# Mutating a minibinder against Porodaedalea ribosomal protein S24

The binder covered a surface of β-strands and adjoining loops on ribosomal protein S24 from Porodaedalea. There, methionine, isoleucine and aromatic side chains formed a hydrophobic patch among polar groups and positively charged lysines and arginine. All structures and binding outcomes described here were computed, not measured.

Target sequence: MVTHTQNKIKMIIKTITPRKTLSIRNLRENIDLFIRQTRQSSQHVVMQIKLSYNGKNETLSKKLAMDLNNKKQIKTLRDIATKNFNKIAKDKTELNKTQIFIYYRETSEEAYNNFNDSLSMNNKKDLFDIDDIN

Starting minibinder, 92 residues: QLRRLRRELLRADVDGYVKELLARIQREEIRAPDETLMRIAELAVHARNFAEEARRTGSESALSEAASYYLELRAVLREVGVEDPGFAPLNN

The two are predicted to dock like this:
Amino acid sequence: MVTHTQNKIKMIIKTITPRKTLSIRNLRENIDLFIRQTRQSSQHVVMQIKLSYNGKNETLSKKLAMDLNNKKQIKTLRDIATKNFNKIAKDKTELNKTQIFIYYRETSEEAYNNFNDSLSMNNKKDLFDIDDIN
Amino acid sequence: QLRRLRRELLRADVDGYVKELLARIQREEIRAPDETLMRIAELAVHARNFAEEARRTGSESALSEAASYYLELRAVLREVGVEDPGFAPLNN
Repeated sequence: MVTHTQNKIKMIIKTITPRKTLSIRNLRENIDLFIRQTRQSSQHVVMQIKLSYNGKNETLSKKLAMDLNNKKQIKTLRDIATKNFNKIAKDKTELNKTQIFIYYRETSEEAYNNFNDSLSMNNKKDLFDIDDIN
Repeated sequence: QLRRLRRELLRADVDGYVKELLARIQREEIRAPDETLMRIAELAVHARNFAEEARRTGSESALSEAASYYLELRAVLREVGVEDPGFAPLNN
């Protein structure tokens, strides 16, 4: 039997191909659907959202530690993704020929809480940027 | 060789190929940094999407895009030591 000292939490990839143009409404709906489906089996995740547009892969959300049952964190994720969508779209309201990628790994409640504890003076932060903690 | 690849992209089960490749990443059968795994996933999905567009519309530019993404995907897979099994027929 393989030892459990190296339990590697696999990366899960969700791909979303909008059937029509991608708008802020459609983007937020897809994020909500992902969260609703994923929280059934994984409450704590580290996740990242990318958008492919015009042959480029752009960041909608950096790698963030999330509690998928936390409504405030979900709202913050949606707002981050919306802000970055607007930067990518500039003065357009909808983008054609897009692809959304959501990458995530399940984390333990202990690992999630350790991120929160590492921000001890301000542990009310809505989302934790993994790169900022390292 | 490019002519053969373009014919394959129009007739093969590209969706099945991509689904299996993503599953291999999730089963940790490809050892690479996360950024490389993301690049593999992105190249594979783009190749599939353009191949599907080319089949649906007959677009030559979509077919060229699909081939370009697939060739780059093959290069990345070779770099990380992953054998590319090639495409299966649609009725596999």

The binder's third helix supplied most of the starting interface, from Asp34 to Glu53. Its second helix and the following loop met target Lys10, Ile12 and Ile13. Each mutant was made from the best design so far and compared with it, and mutations were carried forward only where stated.

## Glu28Ile/Met38Leu

In the binder's loop, Glu28 lay against target Lys10. Met38, in the third helix, touched target Met11 and Tyr103 and hydrogen-bonded to the latter through its backbone. The mutant was predicted to bind far worse. No reliable binding pose emerged, and the loss could not be assigned to either mutation.

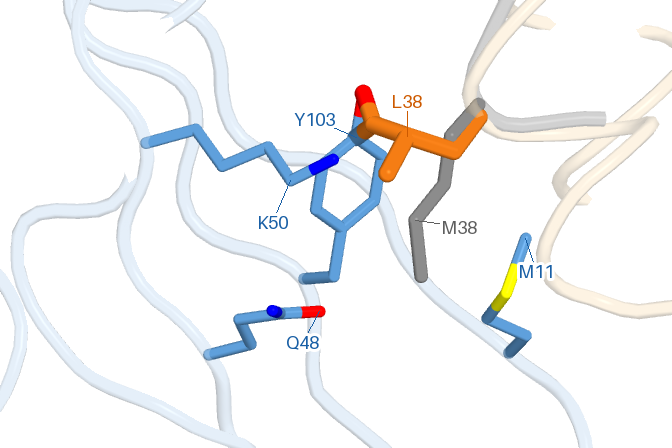
Met38Leu, with the old side chain in gray, the new one in orange, and target Met11, Gln48, Lys50 and Tyr103 in blue. Only one of the repeated predictions is pictured each time, with dashes for its possible hydrogen bonds; a bond that most other predictions lack is treated as absent in the text.

## Asp34Asn/Glu42Asp

Binder Asp34 touched target Met11 and formed a salt bridge with Arg105. Further along the third helix, Glu42 paired with target Lys50, hydrogen-bonded to Asn57 and Tyr103, and rested against Phe101. Predicted affinity fell sharply, and the binder could not be placed with confidence. Neutralizing one acid and shortening the other may have weakened both salt bridges.

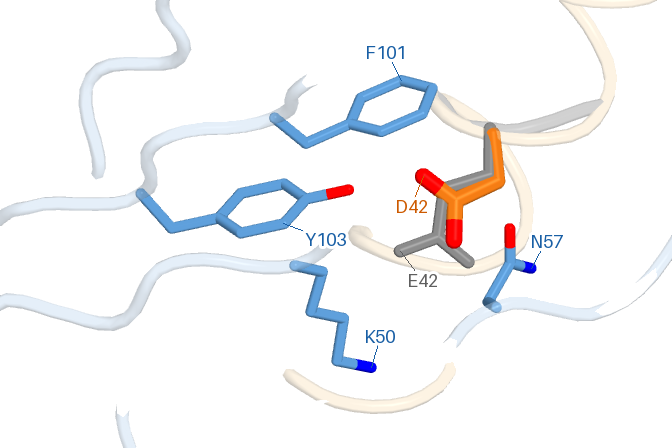
Glu42Asp, overlaid on the earlier pose, with target Lys50, Asn57, Phe101 and Tyr103.

## Ala41Lys

Ala41, in the binder's third helix, only grazed target Ile13, Phe101 and Tyr103. Lysine here was predicted to be strongly deleterious. With no dependable complex to inspect, the likely explanation was that a long, charged side chain did not fit this tight, hydrophobic space.

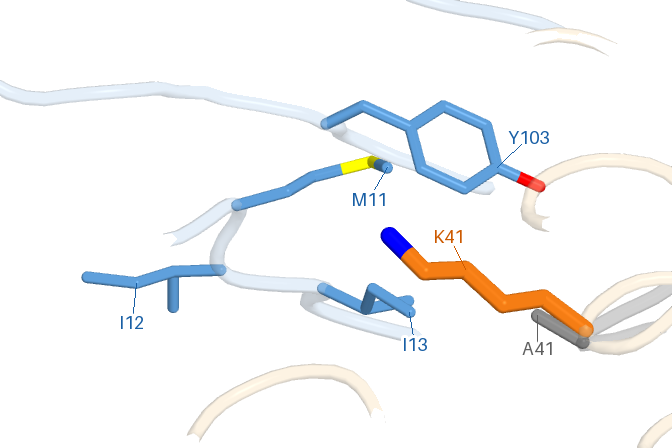
Ala41Lys, overlaid on the earlier pose, with target Met11, Ile12, Ile13 and Tyr103.

## Gln26Tyr/Asn49Gly

Gln26 in the second helix leaned on target Ile12, while Asn49 in the third hydrogen-bonded to target Gln99. The mutant ranked far lower and had no convincing pose. Glycine could not supply that side-chain bond and may have loosened the helix, though tyrosine's bulk could also have mattered.

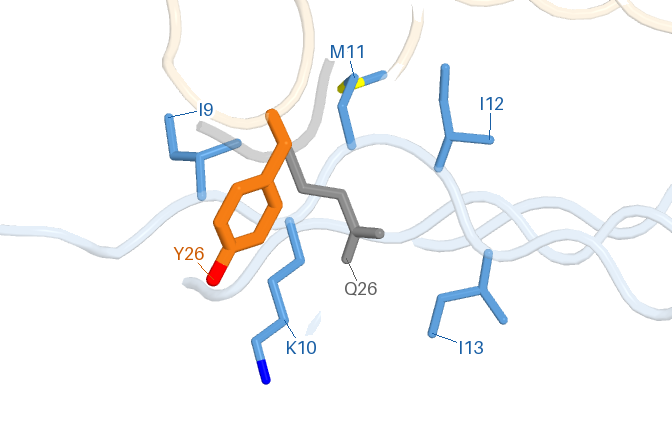
Gln26Tyr beside the target stretch from Ile9 to Ile13.

## Met38Ile

Binder Met38, which lay across target Met11 and Tyr103, was changed alone. The predicted effect was strongly negative, leaving the binder's position uncertain. Isoleucine is also hydrophobic, but it branches close to the backbone and probably lacked the reach and flexibility needed here.

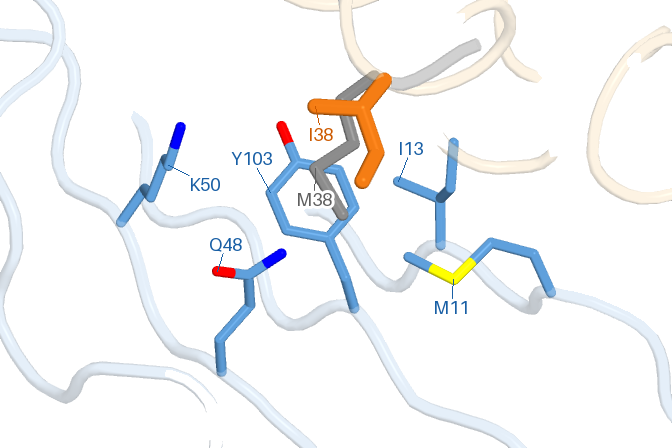
Met38Ile with target Met11, Ile13, Gln48, Lys50 and Tyr103.

## Glu42Asp

This mutation shortened the binder acid that engaged target Lys50, Asn57 and Tyr103 by one methylene group. Predicted affinity fell steeply, and no trustworthy pose remained. Because the charge was preserved, the result suggested that the carboxylate needed glutamate's length to reach its partners.

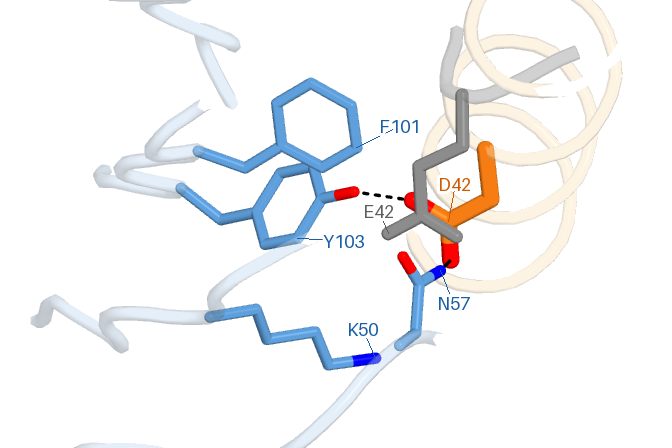
Glu42Asp among target Lys50, Asn57, Phe101 and Tyr103.

## Met38Gln/Glu72Arg

Binder Met38 contacted target Met11 and Tyr103, whereas Glu72, in the fourth helix, had no lasting contact with the target. This mutant was predicted to bind better and became the best design so far.

Gln38 kept methionine's packing and backbone hydrogen bond while adding hydrogen bonds to target Gln48 and Lys50. Arg72 stayed out of the interface. An unbranched chain with a polar tip plausibly suited this border between hydrophobic and polar surface, although the two mutations were not separated.

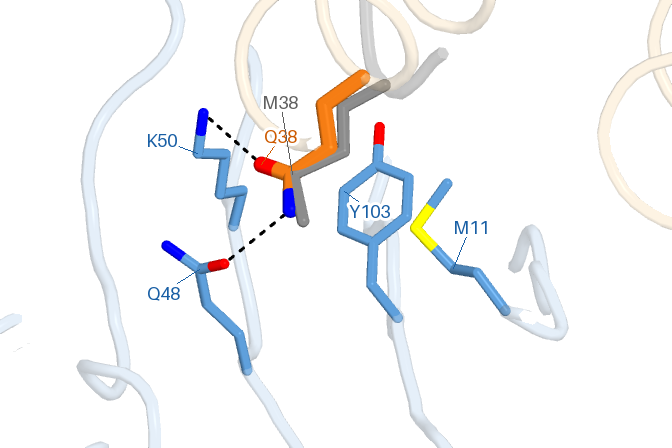
Met38Gln with target Met11, Gln48, Lys50 and Tyr103.

## Glu28Asp/Gln38Val

Binder Glu28 rested on target Lys10, and Gln38 spanned target Met11, Gln48, Lys50 and Tyr103. Shortening both gave a mutant that ranked far lower, with no well-defined complex. Valine could not reproduce the amide's hydrogen bonds and may have shared isoleucine's awkward branching, but the part played by Asp28 was unknown.

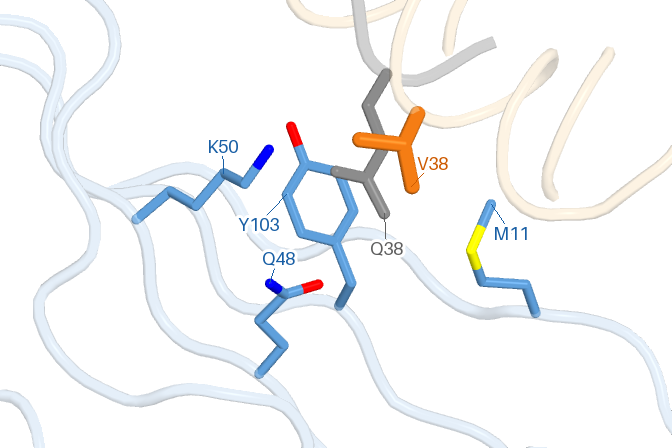
Gln38Val near target Met11, Gln48, Lys50 and Tyr103.

## Gln26Phe/Glu42Phe

In the best design so far, Gln26 touched target Ile12 and hydrogen-bonded to the backbone of Ile13, while Glu42 held its network around target Lys50. The two phenylalanines were predicted to be highly deleterious. The binder found no reliable position, perhaps because the rings added bulk and could replace none of those polar bonds.

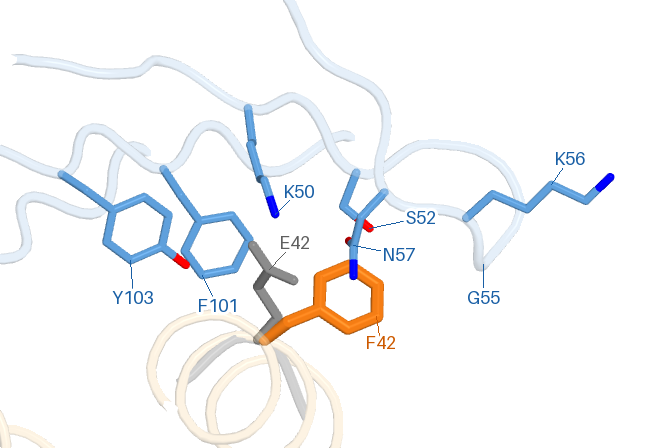
Glu42Phe, overlaid on the earlier pose, with target residues including Lys50, Asn57, Phe101 and Tyr103.

## Gln38Met/Arg74Glu

Binder Gln38, hydrogen-bonded to target Gln48 and Lys50, reverted to methionine, and Arg74, off the interface in the fourth helix, reversed its charge. Predicted affinity fell. Met38 still touched target Met11, Gln48 and Tyr103, but the hydrogen bonds were gone. Since Arg72 remained, this supported a role for the amide, with Arg74Glu as a confounding change.

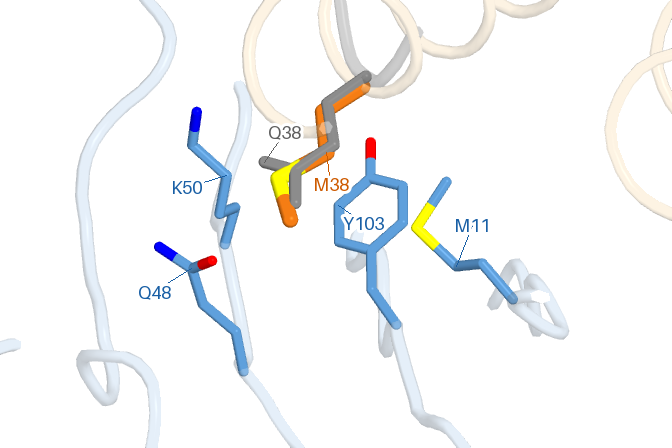
Gln38Met beside target Met11, Gln48, Lys50 and Tyr103.

## Ala41Phe/Glu42Met

Binder Ala41 sat just within reach of target Ile13, Phe101 and Tyr103, and its neighbour Glu42 paired with target Lys50. The mutant was predicted to bind much worse and gave no credible pose. Crowding at position 41, loss of the carboxylate, or both could have been responsible.

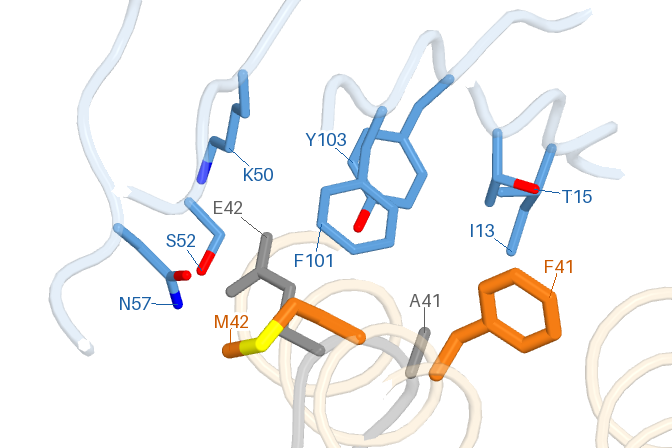
Ala41Phe/Glu42Met with target residues including Ile13, Lys50, Phe101 and Tyr103.

## Gln26Glu

Binder Gln26, which contacted target Ile12 and the backbone of Ile13, was exchanged for an acid of similar shape. Predicted affinity rose, and the mutation was carried forward. Glu26 made the same contacts, so these did not explain the gain. General attraction to the lysine-rich target was one possibility.

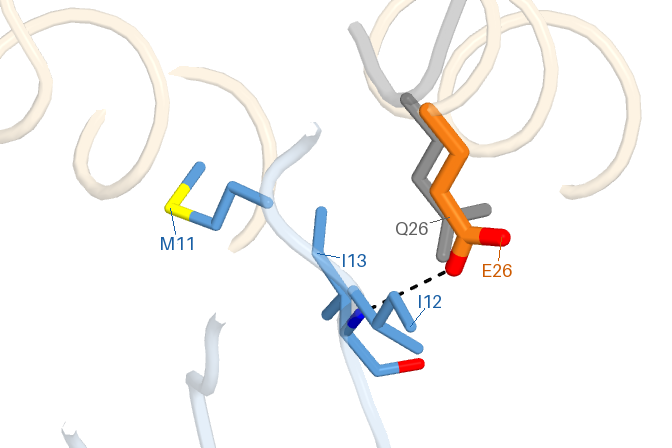
Gln26Glu with target Met11, Ile12 and Ile13.

## Glu26Tyr/Glu53Pro

Binder Glu26 hydrogen-bonded to the backbone of target Ile13, and Glu53, in the third helix, formed a salt bridge with target Lys97. The predicted effect was large and negative.

Tyr26 still touched target Ile12 but lacked the hydrogen bond, and Pro53 scarcely reached Lys97. Binder Gln38 lost its bonds to target Gln48 and Tyr103, as did Asn49 to target Gln99. New contacts from binder Asp34, His46 and Arg48 to target Met11, Gly55 and Gln99, respectively, did not compensate. Proline may have distorted the helix and shifted the interface.

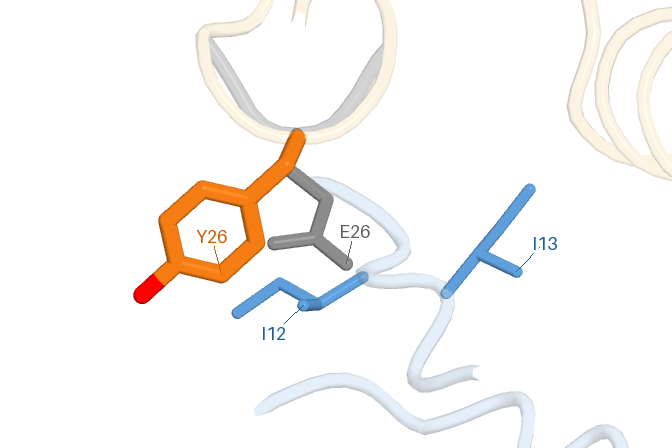
Glu26Tyr with target Ile12 and Ile13, the old binder overlaid on the mutant's pose.

## Leu22Ile/Glu28Gly

Leu22, in the binder's second helix, brushed target Ile13 and Thr15, while loop residue Glu28 lay on target Lys10. The mutant ranked higher, and both mutations were kept. Ile22 settled against target Ile13, Gly28 made no persistent contact, and binder Asp34 regained contact with target Met11. Closer hydrophobic packing or a more flexible loop could have helped, but neither was tested alone.

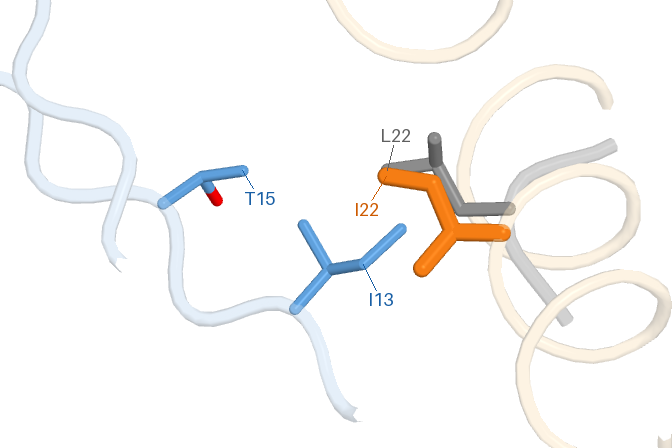
Leu22Ile beside target Ile13 and Thr15.

## Glu42Leu/Val45Glu

Binder Glu42 bonded to target Lys50, Asn57 and Tyr103, and Val45, one helical turn away, covered target Gln99 and Phe101. Predicted affinity fell drastically, with no secure placement of the binder. Moving the acid probably left Lys50 unpaired while forcing a charge against an aromatic ring.

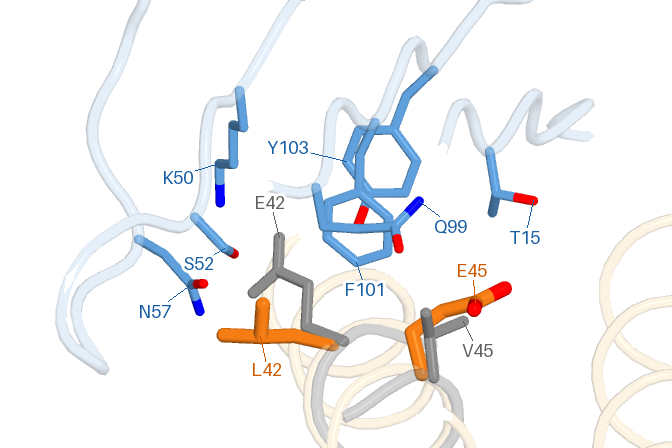
Glu42Leu/Val45Glu, overlaid on the earlier pose, with target residues including Lys50, Gln99 and Phe101.

## Glu42Gln

Binder Glu42, the partner of target Lys50, Asn57 and Tyr103, kept its length but lost its charge. The mutation was predicted to be deleterious. Gln42 still lay against target Asn57 and Phe101 but made neither the salt bridge nor the hydrogen bonds, and binder Gln38 lost contact with target Met11. Length apparently preserved some packing, while the polar network required the carboxylate.

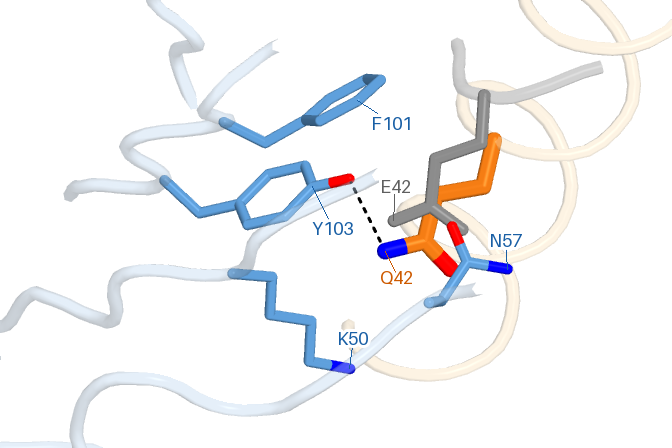
Glu42Gln among target Lys50, Asn57, Phe101 and Tyr103.

## Glu35Lys/Glu42Asn

In the binder's third helix, Glu35 had no regular target partner, whereas Glu42 engaged the site around target Lys50. This mutant ranked much lower. It adopted a different pose, with Asn42 touching target Lys10 and hydrogen-bonding to the backbone of Met11, and binder Lys35 unengaged. A short, neutral side chain at position 42 probably could not hold the original alignment, though the charge reversal may have contributed.

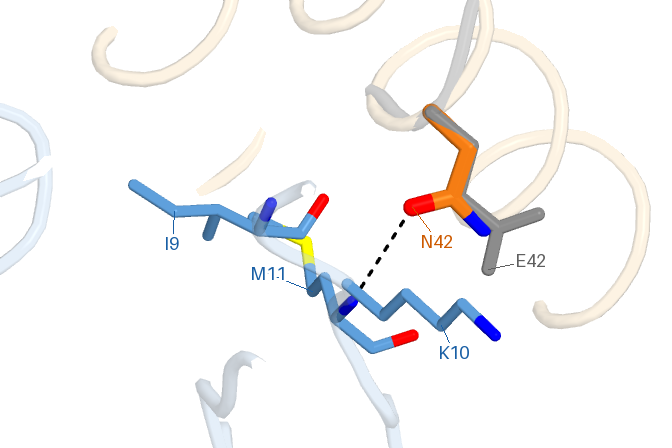
Glu42Asn with target Ile9, Lys10 and Met11, the old binder overlaid on the mutant's pose.

## Glu26Ile/Gln38Asn

Binder Glu26 hydrogen-bonded to the target backbone at Ile13, and Gln38 to target Gln48 and Lys50. The pair of mutations was predicted to be severely deleterious, and the bound arrangement was unresolved. Isoleucine had no polar group to offer, and asparagine's amide may have fallen short of its partners.

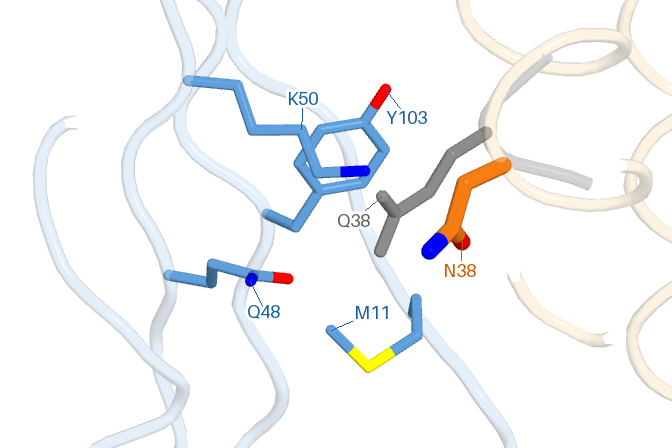
Gln38Asn near target Met11, Gln48, Lys50 and Tyr103.

## Glu42Asp/Arg48Glu

Binder Glu42 paired with target Lys50, while Arg48, in the same helix, only skimmed target Thr17 and Gln99. The mutant was predicted to bind far worse and lacked a reliable pose. Glu42Asp alone had done similar damage earlier, so little could be inferred about Arg48Glu.

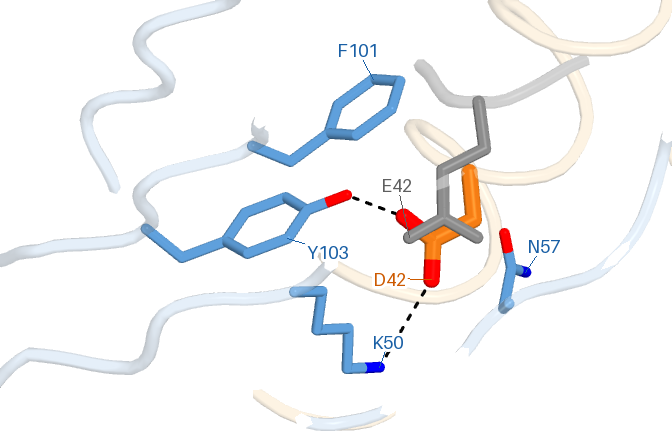
Glu42Asp with target Lys50, Asn57, Phe101 and Tyr103.

## The resulting design and the target's preferences

The best design overall carried Leu22Ile/Gln26Glu/Glu28Gly/Met38Gln/Glu72Arg. It ranked far higher than the starting design, and its interface was predicted with confidence.

Final sequence: QLRRLRRELLRADVDGYVKELIARIERGEIRAPDETLQRIAELAVHARNFAEEARRTGSESALSEAASYYLRLRAVLREVGVEDPGFAPLNN

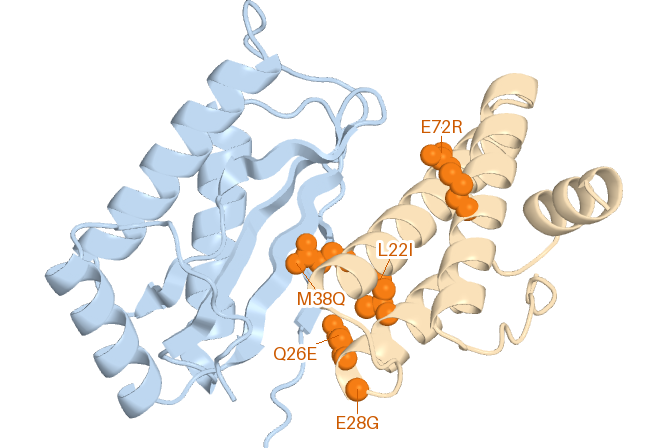
The whole final complex, with the target in pale blue, the binder in pale orange, and side chains that differ from the start as orange spheres.

The predictions favored glutamate at binder position 42, with both the length and the charge to engage target Lys50, Asn57 and Tyr103. Every mutant that replaced it ranked lower. Glutamate also outranked glutamine at position 26, beside the backbone of target Ile13. Position 38 appeared to need a long chain without early branching, preferably glutamine, which combined packing on target Met11 and Tyr103 with hydrogen bonds to Gln48 and Lys50.

Around these, the favored design placed Ile22, Ile25 and the small Ala41 against target Ile13, Leu37 against target Met11, and Val45 against target Phe101. Binder Asp34 paired with target Lys63 and Arg105, and Glu53 with target Lys97. Binder His46 hydrogen-bonded to target Ser52 and Asn57, and Asn49 to target Gln99. Most of these supporting positions were not tested individually.

The predictions most clearly disfavored shortening or neutralizing Glu42, isoleucine at position 38, and lysine at position 41. Paired mutations argued, less directly, for avoiding aromatic or other hydrophobic residues at position 26, an acid at position 45, and glycine or proline in the binding helix.